User: The target is a STAS domain-containing protein, and the site spans several strands, nearby loops and one helix residue. The binder is a 67-residue helical minibinder.

Target: MSTGHVEYASLNGTHIFKLIGEVRAHSCISLDKLLNRIEQQENVVGAIVDLTQTTFIDSTVLGILAKLGLKLKQTHHIQAVMLSTNPDITTLANSMGLGQVFVILNYCGDPNVCTLTLTDEQITHNAMLRTVLDAHKTLMKLNANNQNMFEPLVKQLQKEQDTLEQVSDKQNA

Starting binder: SEGLTPEEKEALFMKAQDEMLAILEKLGEGIPAEKVKKDLEELMEKYKGKNKKFERRAEFVKQFRFN

Backbone model:
Amino acid sequence: MSTGHVEYASLNGTHIFKLIGEVRAHSCISLDKLLNRIEQQENVVGAIVDLTQTTFIDSTVLGILAKLGLKLKQTHHIQAVMLSTNPDITTLANSMGLGQVFVILNYCGDPNVCTLTLTDEQITHNAMLRTVLDAHKTLMKLNANNQNMFEPLVKQLQKEQDTLEQVSDKQNA
Amino acid sequence: SEGLTPEEKEALFMKAQDEMLAILEKLGEGIPAEKVKKDLEELMEKYKGKNKKFERRAEFVKQFRFN
């Protein structure tokens, strides 16, 4: 099976996100929404992103995780932890600058809490496009290599988004 | 943390956090977990009573079971 999912737990202001299997953007819409709610909480003291059971991760998901790391650093002054024991996953995360916002540690751990599986949400094509675009713009902020790597994709997606907004405006008029 | 401004408390948290994360990185370098646990206990004693935010974070990390 190639479907992946996200499990979540929270204990005493520490938030734990376990990404399991082949994790792609459609599996992370609930995660992206949850990150906005966590940002608003007053008593965040830590976060752990557990990739030790991840077999595949795409750049959109890495962009969503980068957004989490940046927000925790900016709002709560927290350097979050990322756990990764698969060298292919670790190399990919580092190549996209995730080490700038996470301390990436090479070992497994057990937080001794019950986790909940986040359910996939149906969203529109336009909402998914905005999510993908935001994630890649976030990756571009991390360093110049990411900016060069993702600029063509972001320009293409931005044109697509602009076209869809133009059509929507005419239909609502 | 009597007499500290919010900015001073936050700076102390960030300093303690950097020290804790440097200790945790030793696990990936092959340092025995027993030594890392001892180093974490010493760090927690160093900051005891000085920063509640760090104490909460360090207590969770101490309870986290590393395999």
């Amino acid at each position: 099976m190639s479907t992946g999912h996200v499990e979540y737990a929270s204990l005493n202001g520490t938030h734990i996100f376990k990404l399991i299997g082949e994790v792609r953007a459609h599996s992370c819409i609930s995660l992206d929404k949850l990150l906005n709610r966590i940002e608003q909480q007053e008593n965040v003291v830590g976060a752990i992103v557990d990739l030790t059971q991840t077999t595949f991760i795409d750049s959109t998901v890495l962009g969503i995780l980068a957004k989490l790391g940046l927000k925790l650093k900016q709002t709560h002054h927290i350097q979050a932890v990322m756990l990764s024991t698969n060298p292919d996953i670790t190399t990919l995360a580092n190549s996209m600058g995730l080490g700038q916002v996470f301390v990436i540690l090479n070992y497994c751990g057990d937080p001794n809490v019950c986790t909940l599986t986040l359910t996939d949400e149906q969203i529109t094509h336009n909402a998914m496009l905005r999510t993908v675009l935001d994630a890649h713009k976030t990756l571009m902020k991390l360093n110049a290599n990411n900016q060069n790597m993702f600029e063509p994709l972001v320009k293409q997606l931005q044109k697509e988004q602009d076209t869809l907004e133009q059509v929507s405006d005419k239909q609502n008029a | 943390s009597e007499g500290l401004t919010p900015e001073e408390k936050e700076a102390l948290f960030m300093k303690a956090q950097d020290e804790m994360l440097a200790i945790l990185e030793k696990l990936g370098e092959g340092i025995p977990a027993e030594k890392v646990k001892k180093d974490l206990e010493e760090l927690m004693e160093k900051y005891k009573g000085k920063n509640k935010k760090f104490e909460r974070r360090a207590e969770f990390v101490k309870q986290f079971r590393f395999n």

How are variants judged?

Expert: Every structure and outcome here is predicted, and none rests on a binding measurement. Each variant is compared with the template, the best design so far, from which it is made.

User: What does R57T+F64L do? Binder R57 hydrogen-bonds to the target's Q79 backbone, and F64 lies against target I48, L83 and loop residues 109–111.

Expert: It scores far below the template, with no reliable placement on the target. Either substitution in helix 3 could be responsible.

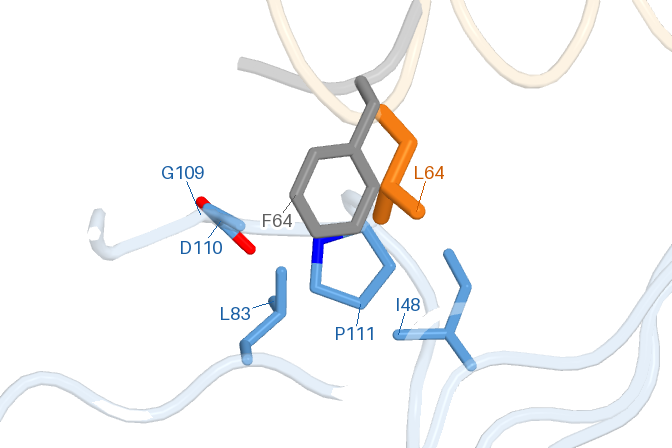
F64L beside target I48, L83 and D110, with the old side chain gray, the new one orange and target residues blue. In every panel, a dashed line is a polar contact in that particular model; the text goes by what most predictions agree on, which may be fewer bonds.

User: And F66V? Binder F66 rests against target Y107.

Expert: This is predicted to be strongly deleterious. The binding mode is uncertain, but valine may be too short to cover the tyrosine ring.

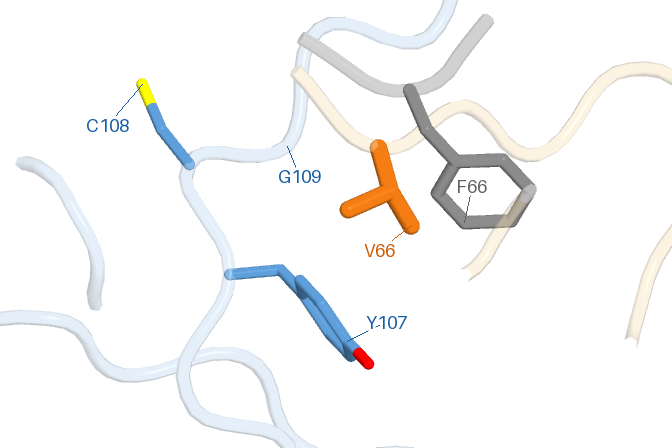
F66V with target Y107, C108 and G109.

User: Binder R56 touches target V45 and hydrogen-bonds to the N12 backbone. What about R56K?

Expert: It scores above the template and replaces it. Lysine keeps the V45 contact and loses the hydrogen bond, so the contacts don't explain the gain.

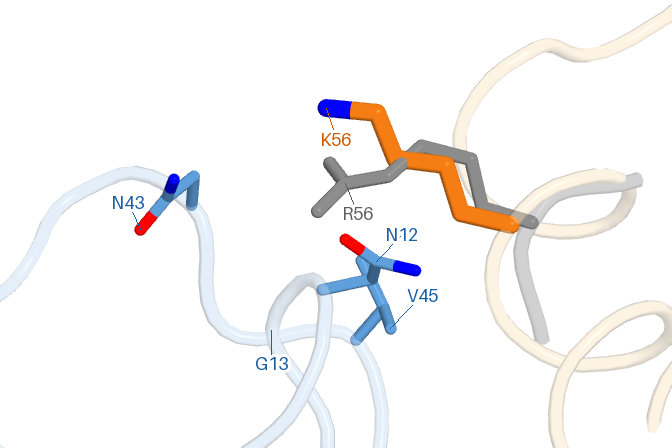
R56K near target N12 and V45.

User: What if F64Y adds a hydroxyl to the ring facing target I48 and L83?

Expert: The variant scores far below the template and has no dependable pose. This largely nonpolar patch may accommodate a hydroxyl poorly.

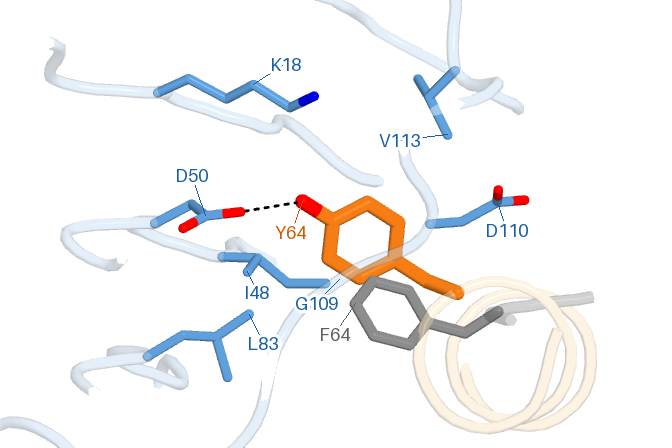
F64Y among target I48, D50 and L83.

User: How does K56E fare, reversing the charge against target V45?

Expert: The reversal is predicted to be highly deleterious, leaving the complex ill-defined. Since lysine and arginine are both tolerated, positive charge seems preferred.

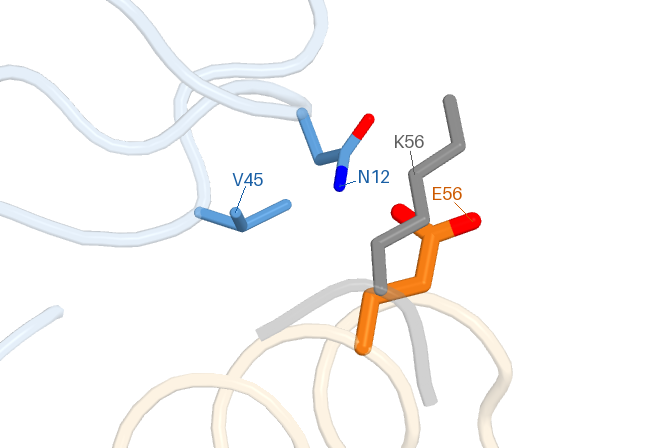
K56E with target N12 and V45.

User: In helix 1, binder L21 meets target Q79 and V103. What does L21R do?

Expert: It scores far below the template. No clear arrangement emerges; a long, charged side chain probably suits the nonpolar V103 surface poorly.

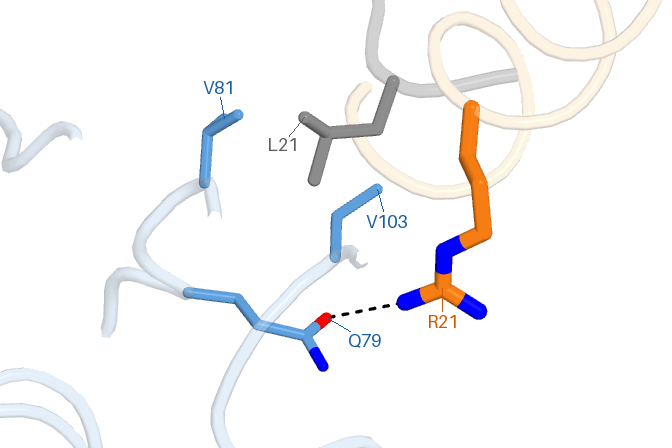
L21R beside target Q79, V81 and V103.

User: And F13T, where the binder's ring leans on target I78?

Expert: A strongly deleterious effect is predicted, with no trustworthy pose. Small, polar threonine presumably cannot replace that hydrophobic packing.

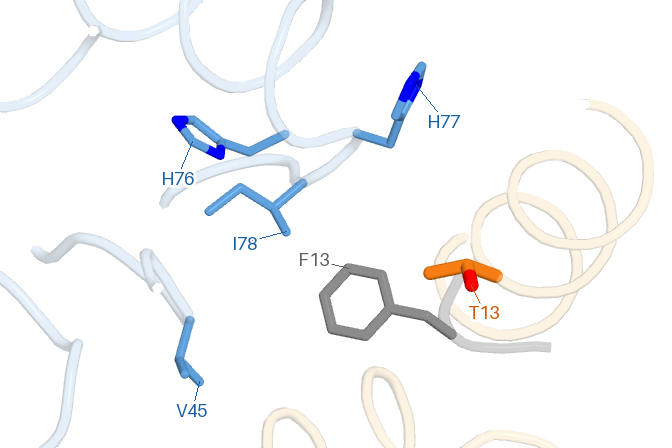
F13T near target H77 and I78.

User: What about F64V, at the contact with target I48 and L83?

Expert: This scores far below the template and cannot be placed reliably. Valine is hydrophobic, but its short, beta-branched side chain may not reach the strands.

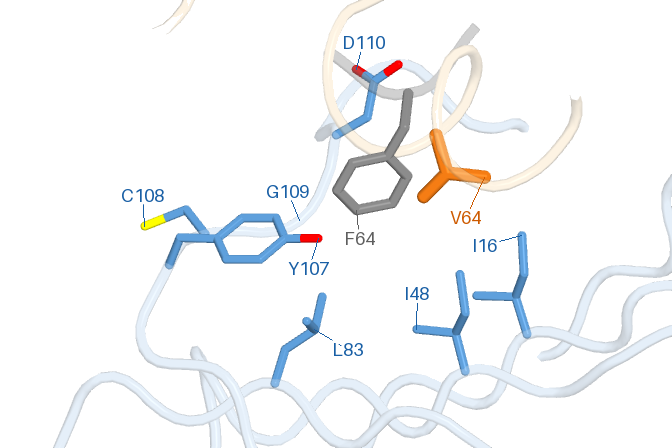
F64V with target I16, I48 and L83.

User: Binder R65 makes a salt bridge and a backbone-to-backbone hydrogen bond with target D110. How does R65D compare?

Expert: It is predicted to be strongly deleterious. The geometry is unresolved, though repulsion between the two aspartates is plausible.

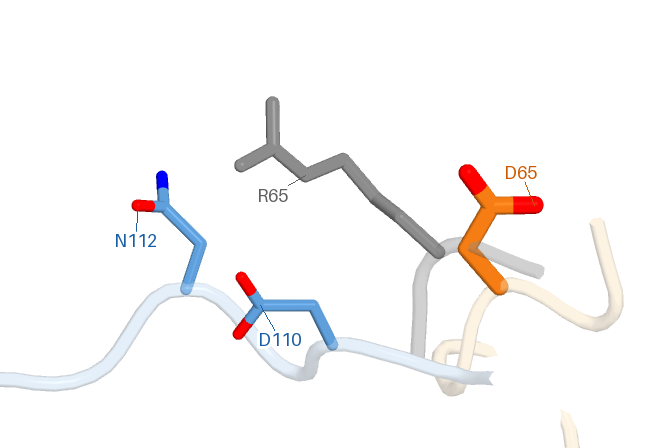
R65D beside target D110 and N112.

User: What happens with F66M, at the contact with target Y107?

Expert: Methionine scores far below the template, without a convincing pose. Taken with valine, this suggests that Y107 favors an aromatic partner here.

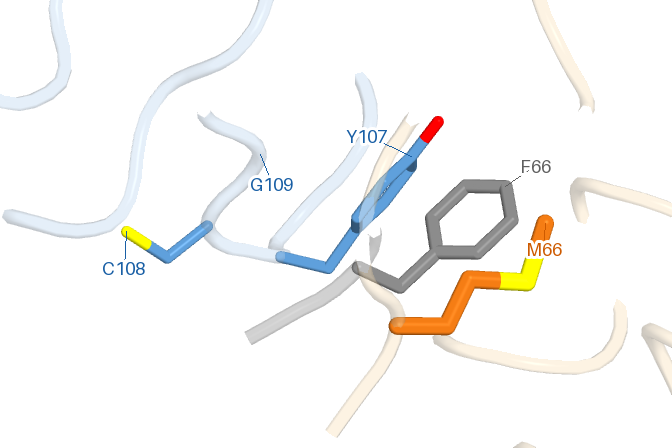
F66M near target Y107 and C108.

User: And R57Y? The arginine lies along target V45 and G46 while bonding to the Q79 backbone.

Expert: It is predicted to be highly deleterious, and the binder's position is uncertain. A rigid ring probably cannot reproduce arginine's flexible reach to that backbone.

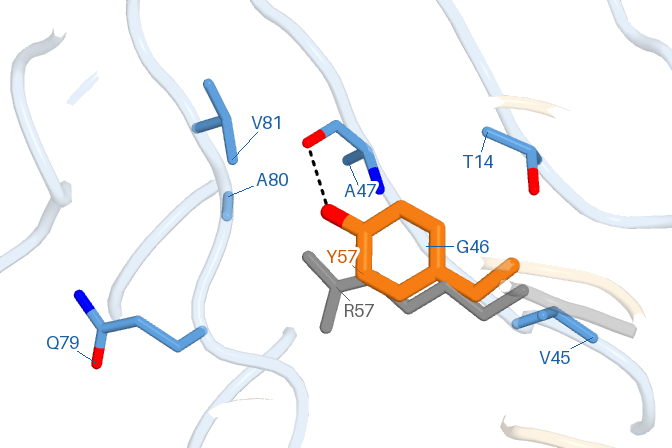
R57Y with target V45, G46 and Q79.

User: Binder E10 touches target H77. What does E10Y give?

Expert: A variant scoring far below the template, with no well-defined complex. That contact alone doesn't explain so large a drop.

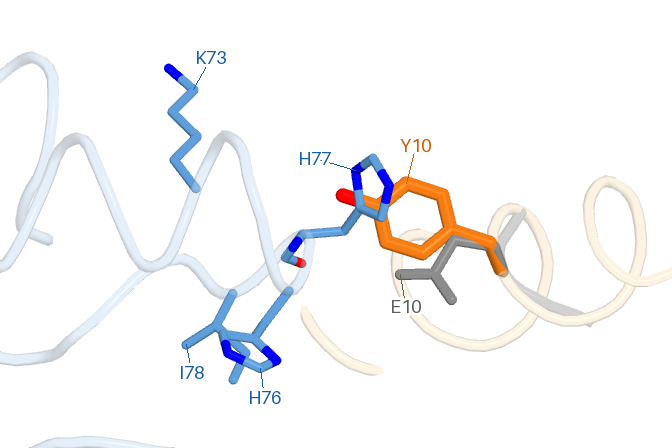
E10Y near target H76 and H77.

User: Binder G28 only grazes target N106 and Y107. What about G28N?

Expert: It is predicted to be strongly beneficial and joins R56K in the template. Asparagine hydrogen-bonds to the backbone of target I104 and N106 and touches L105, probably anchoring the strand's end where glycine offers no side chain. Binder A33 also gains a contact with target Y107, and binder F66 a backbone hydrogen bond to it.

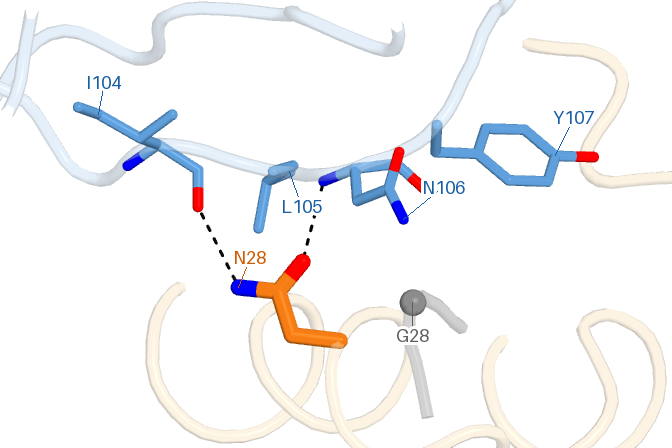
G28N alongside target I104, L105 and N106.

User: How about K56R+R65L? Binder K56 touches target V45, while R65 now only brushes target residues 108–110.

Expert: The pair scores above the template, and both are carried forward. R56 keeps the V45 contact; L65 nestles against target L83 and Y107, its backbone hydrogen-bonding to Y107. Added hydrophobic packing may help, but this variant isolates neither substitution.

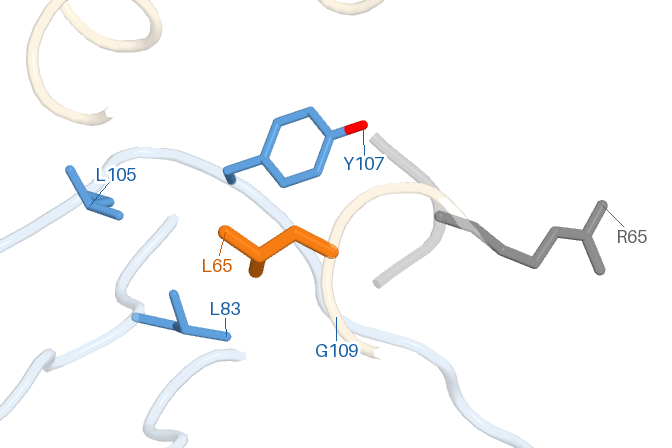
R65L with target L83, L105 and Y107.

User: And L27Y+N28D? Binder L27 contacts target Y107, and N28 bonds to the target backbone at I104 and N106.

Expert: Together they are predicted to be neutral, so the template stays. Y27 touches both N106 and Y107, while D28 keeps the N106 bond but loses the one to I104, as expected without an amide donor. Gains and losses may cancel.

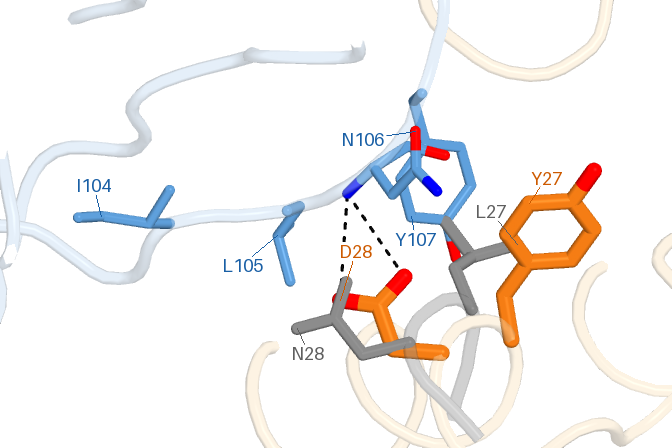
L27Y+N28D beside target I104, N106 and Y107.

User: What about Q17T+L65I? Binder Q17 hydrogen-bonds to the backbone of target H77 and Q79, and L65 sits against target L83 and Y107.

Expert: This scores far below the template. T17 makes no consistent contact, while I65 keeps the packing but loses the backbone bond to Y107. Threonine is probably too short, although either substitution could contribute.

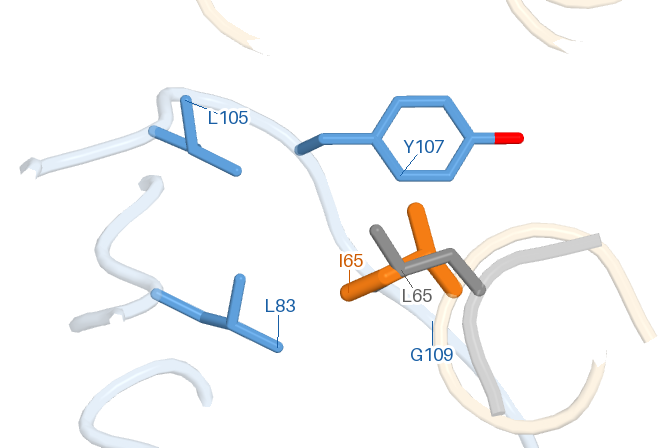
L65I near target L83 and Y107.

User: And Q17E alone, at those same backbone contacts?

Expert: It is predicted to be strongly deleterious. Glutamate hardly engages target H77, I78 or Q79. It matches glutamine's length, so the missing hydrogen-bond donor or the added charge is the likely cause.

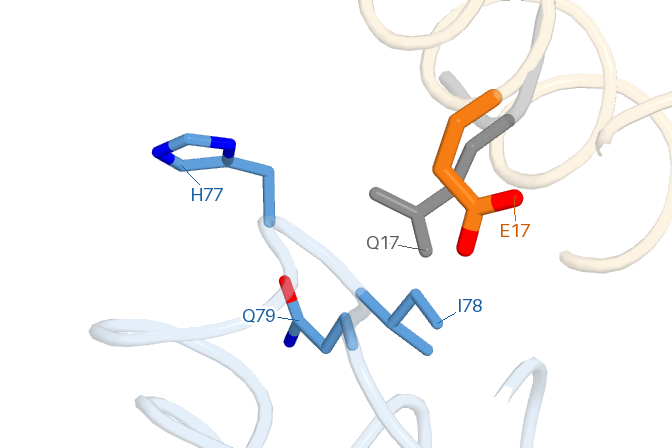
Q17E with target H77, I78 and Q79.

User: What does F60D+F64L do? Binder F60 covers target L11, T14, I16 and I48; F64 touches target I16, I48, G109 and V113.

Expert: It scores about level with the template, which is retained. D60 hydrogen-bonds to target N12 and T14, while L64 contacts target L11, I16, I48, P111 and V113. New polar bonds and leucine's packing may offset the lost rings.

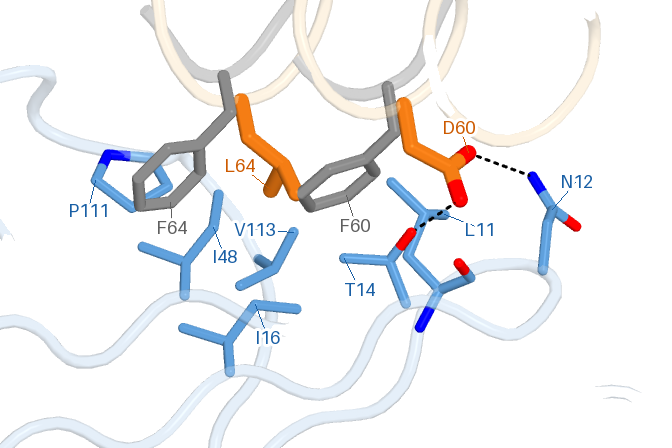
F60D+F64L among target L11, N12, T14 and I48.

User: Which design is best overall?

Expert: The one carrying G28N+R65L, with position 56 back to arginine. It scores far above the start and has a confidently predicted interface.

Its sequence: SEGLTPEEKEALFMKAQDEMLAILEKLNEGIPAEKVKKDLEELMEKYKGKNKKFERRAEFVKQFLFN

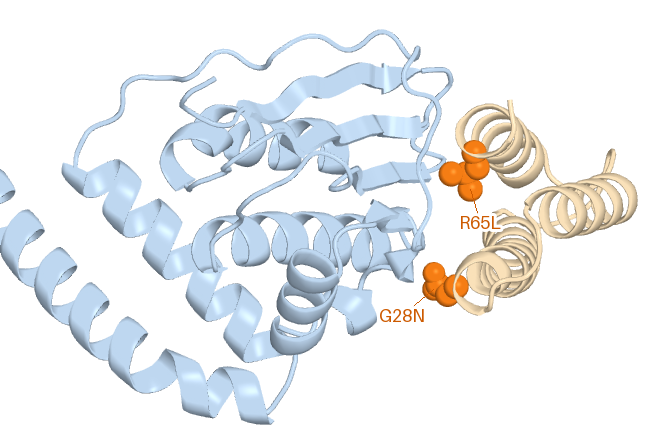
The final complex, with the target pale blue, the binder pale orange and the side chains of G28N+R65L as orange spheres.

User: What does this target want from a binder?

Expert: The predictions favor hydrogen bonds to exposed target backbone, flanked by hydrophobic packing. That means amides at binder Q17 and N28, reaching target H77/Q79 and I104/N106 respectively, and arginine at binder 57 for target Q79.

For packing, they favor binder F13 against target I78, L21 against target V103, aromatic F66 against target Y107, and probably L65 against target L83. Binder F60 and F64 cover the target's strands around I16 and I48, though aspartate and leucine together score similarly there.

They also favor keeping binder E10 and a positive residue at 56. In the binder, they argue against acids at 17, 56 and 65, arginine at 21, tyrosine at 10, 57 and 64, methionine at 66, and short, beta-branched side chains at 13, 64 and 66.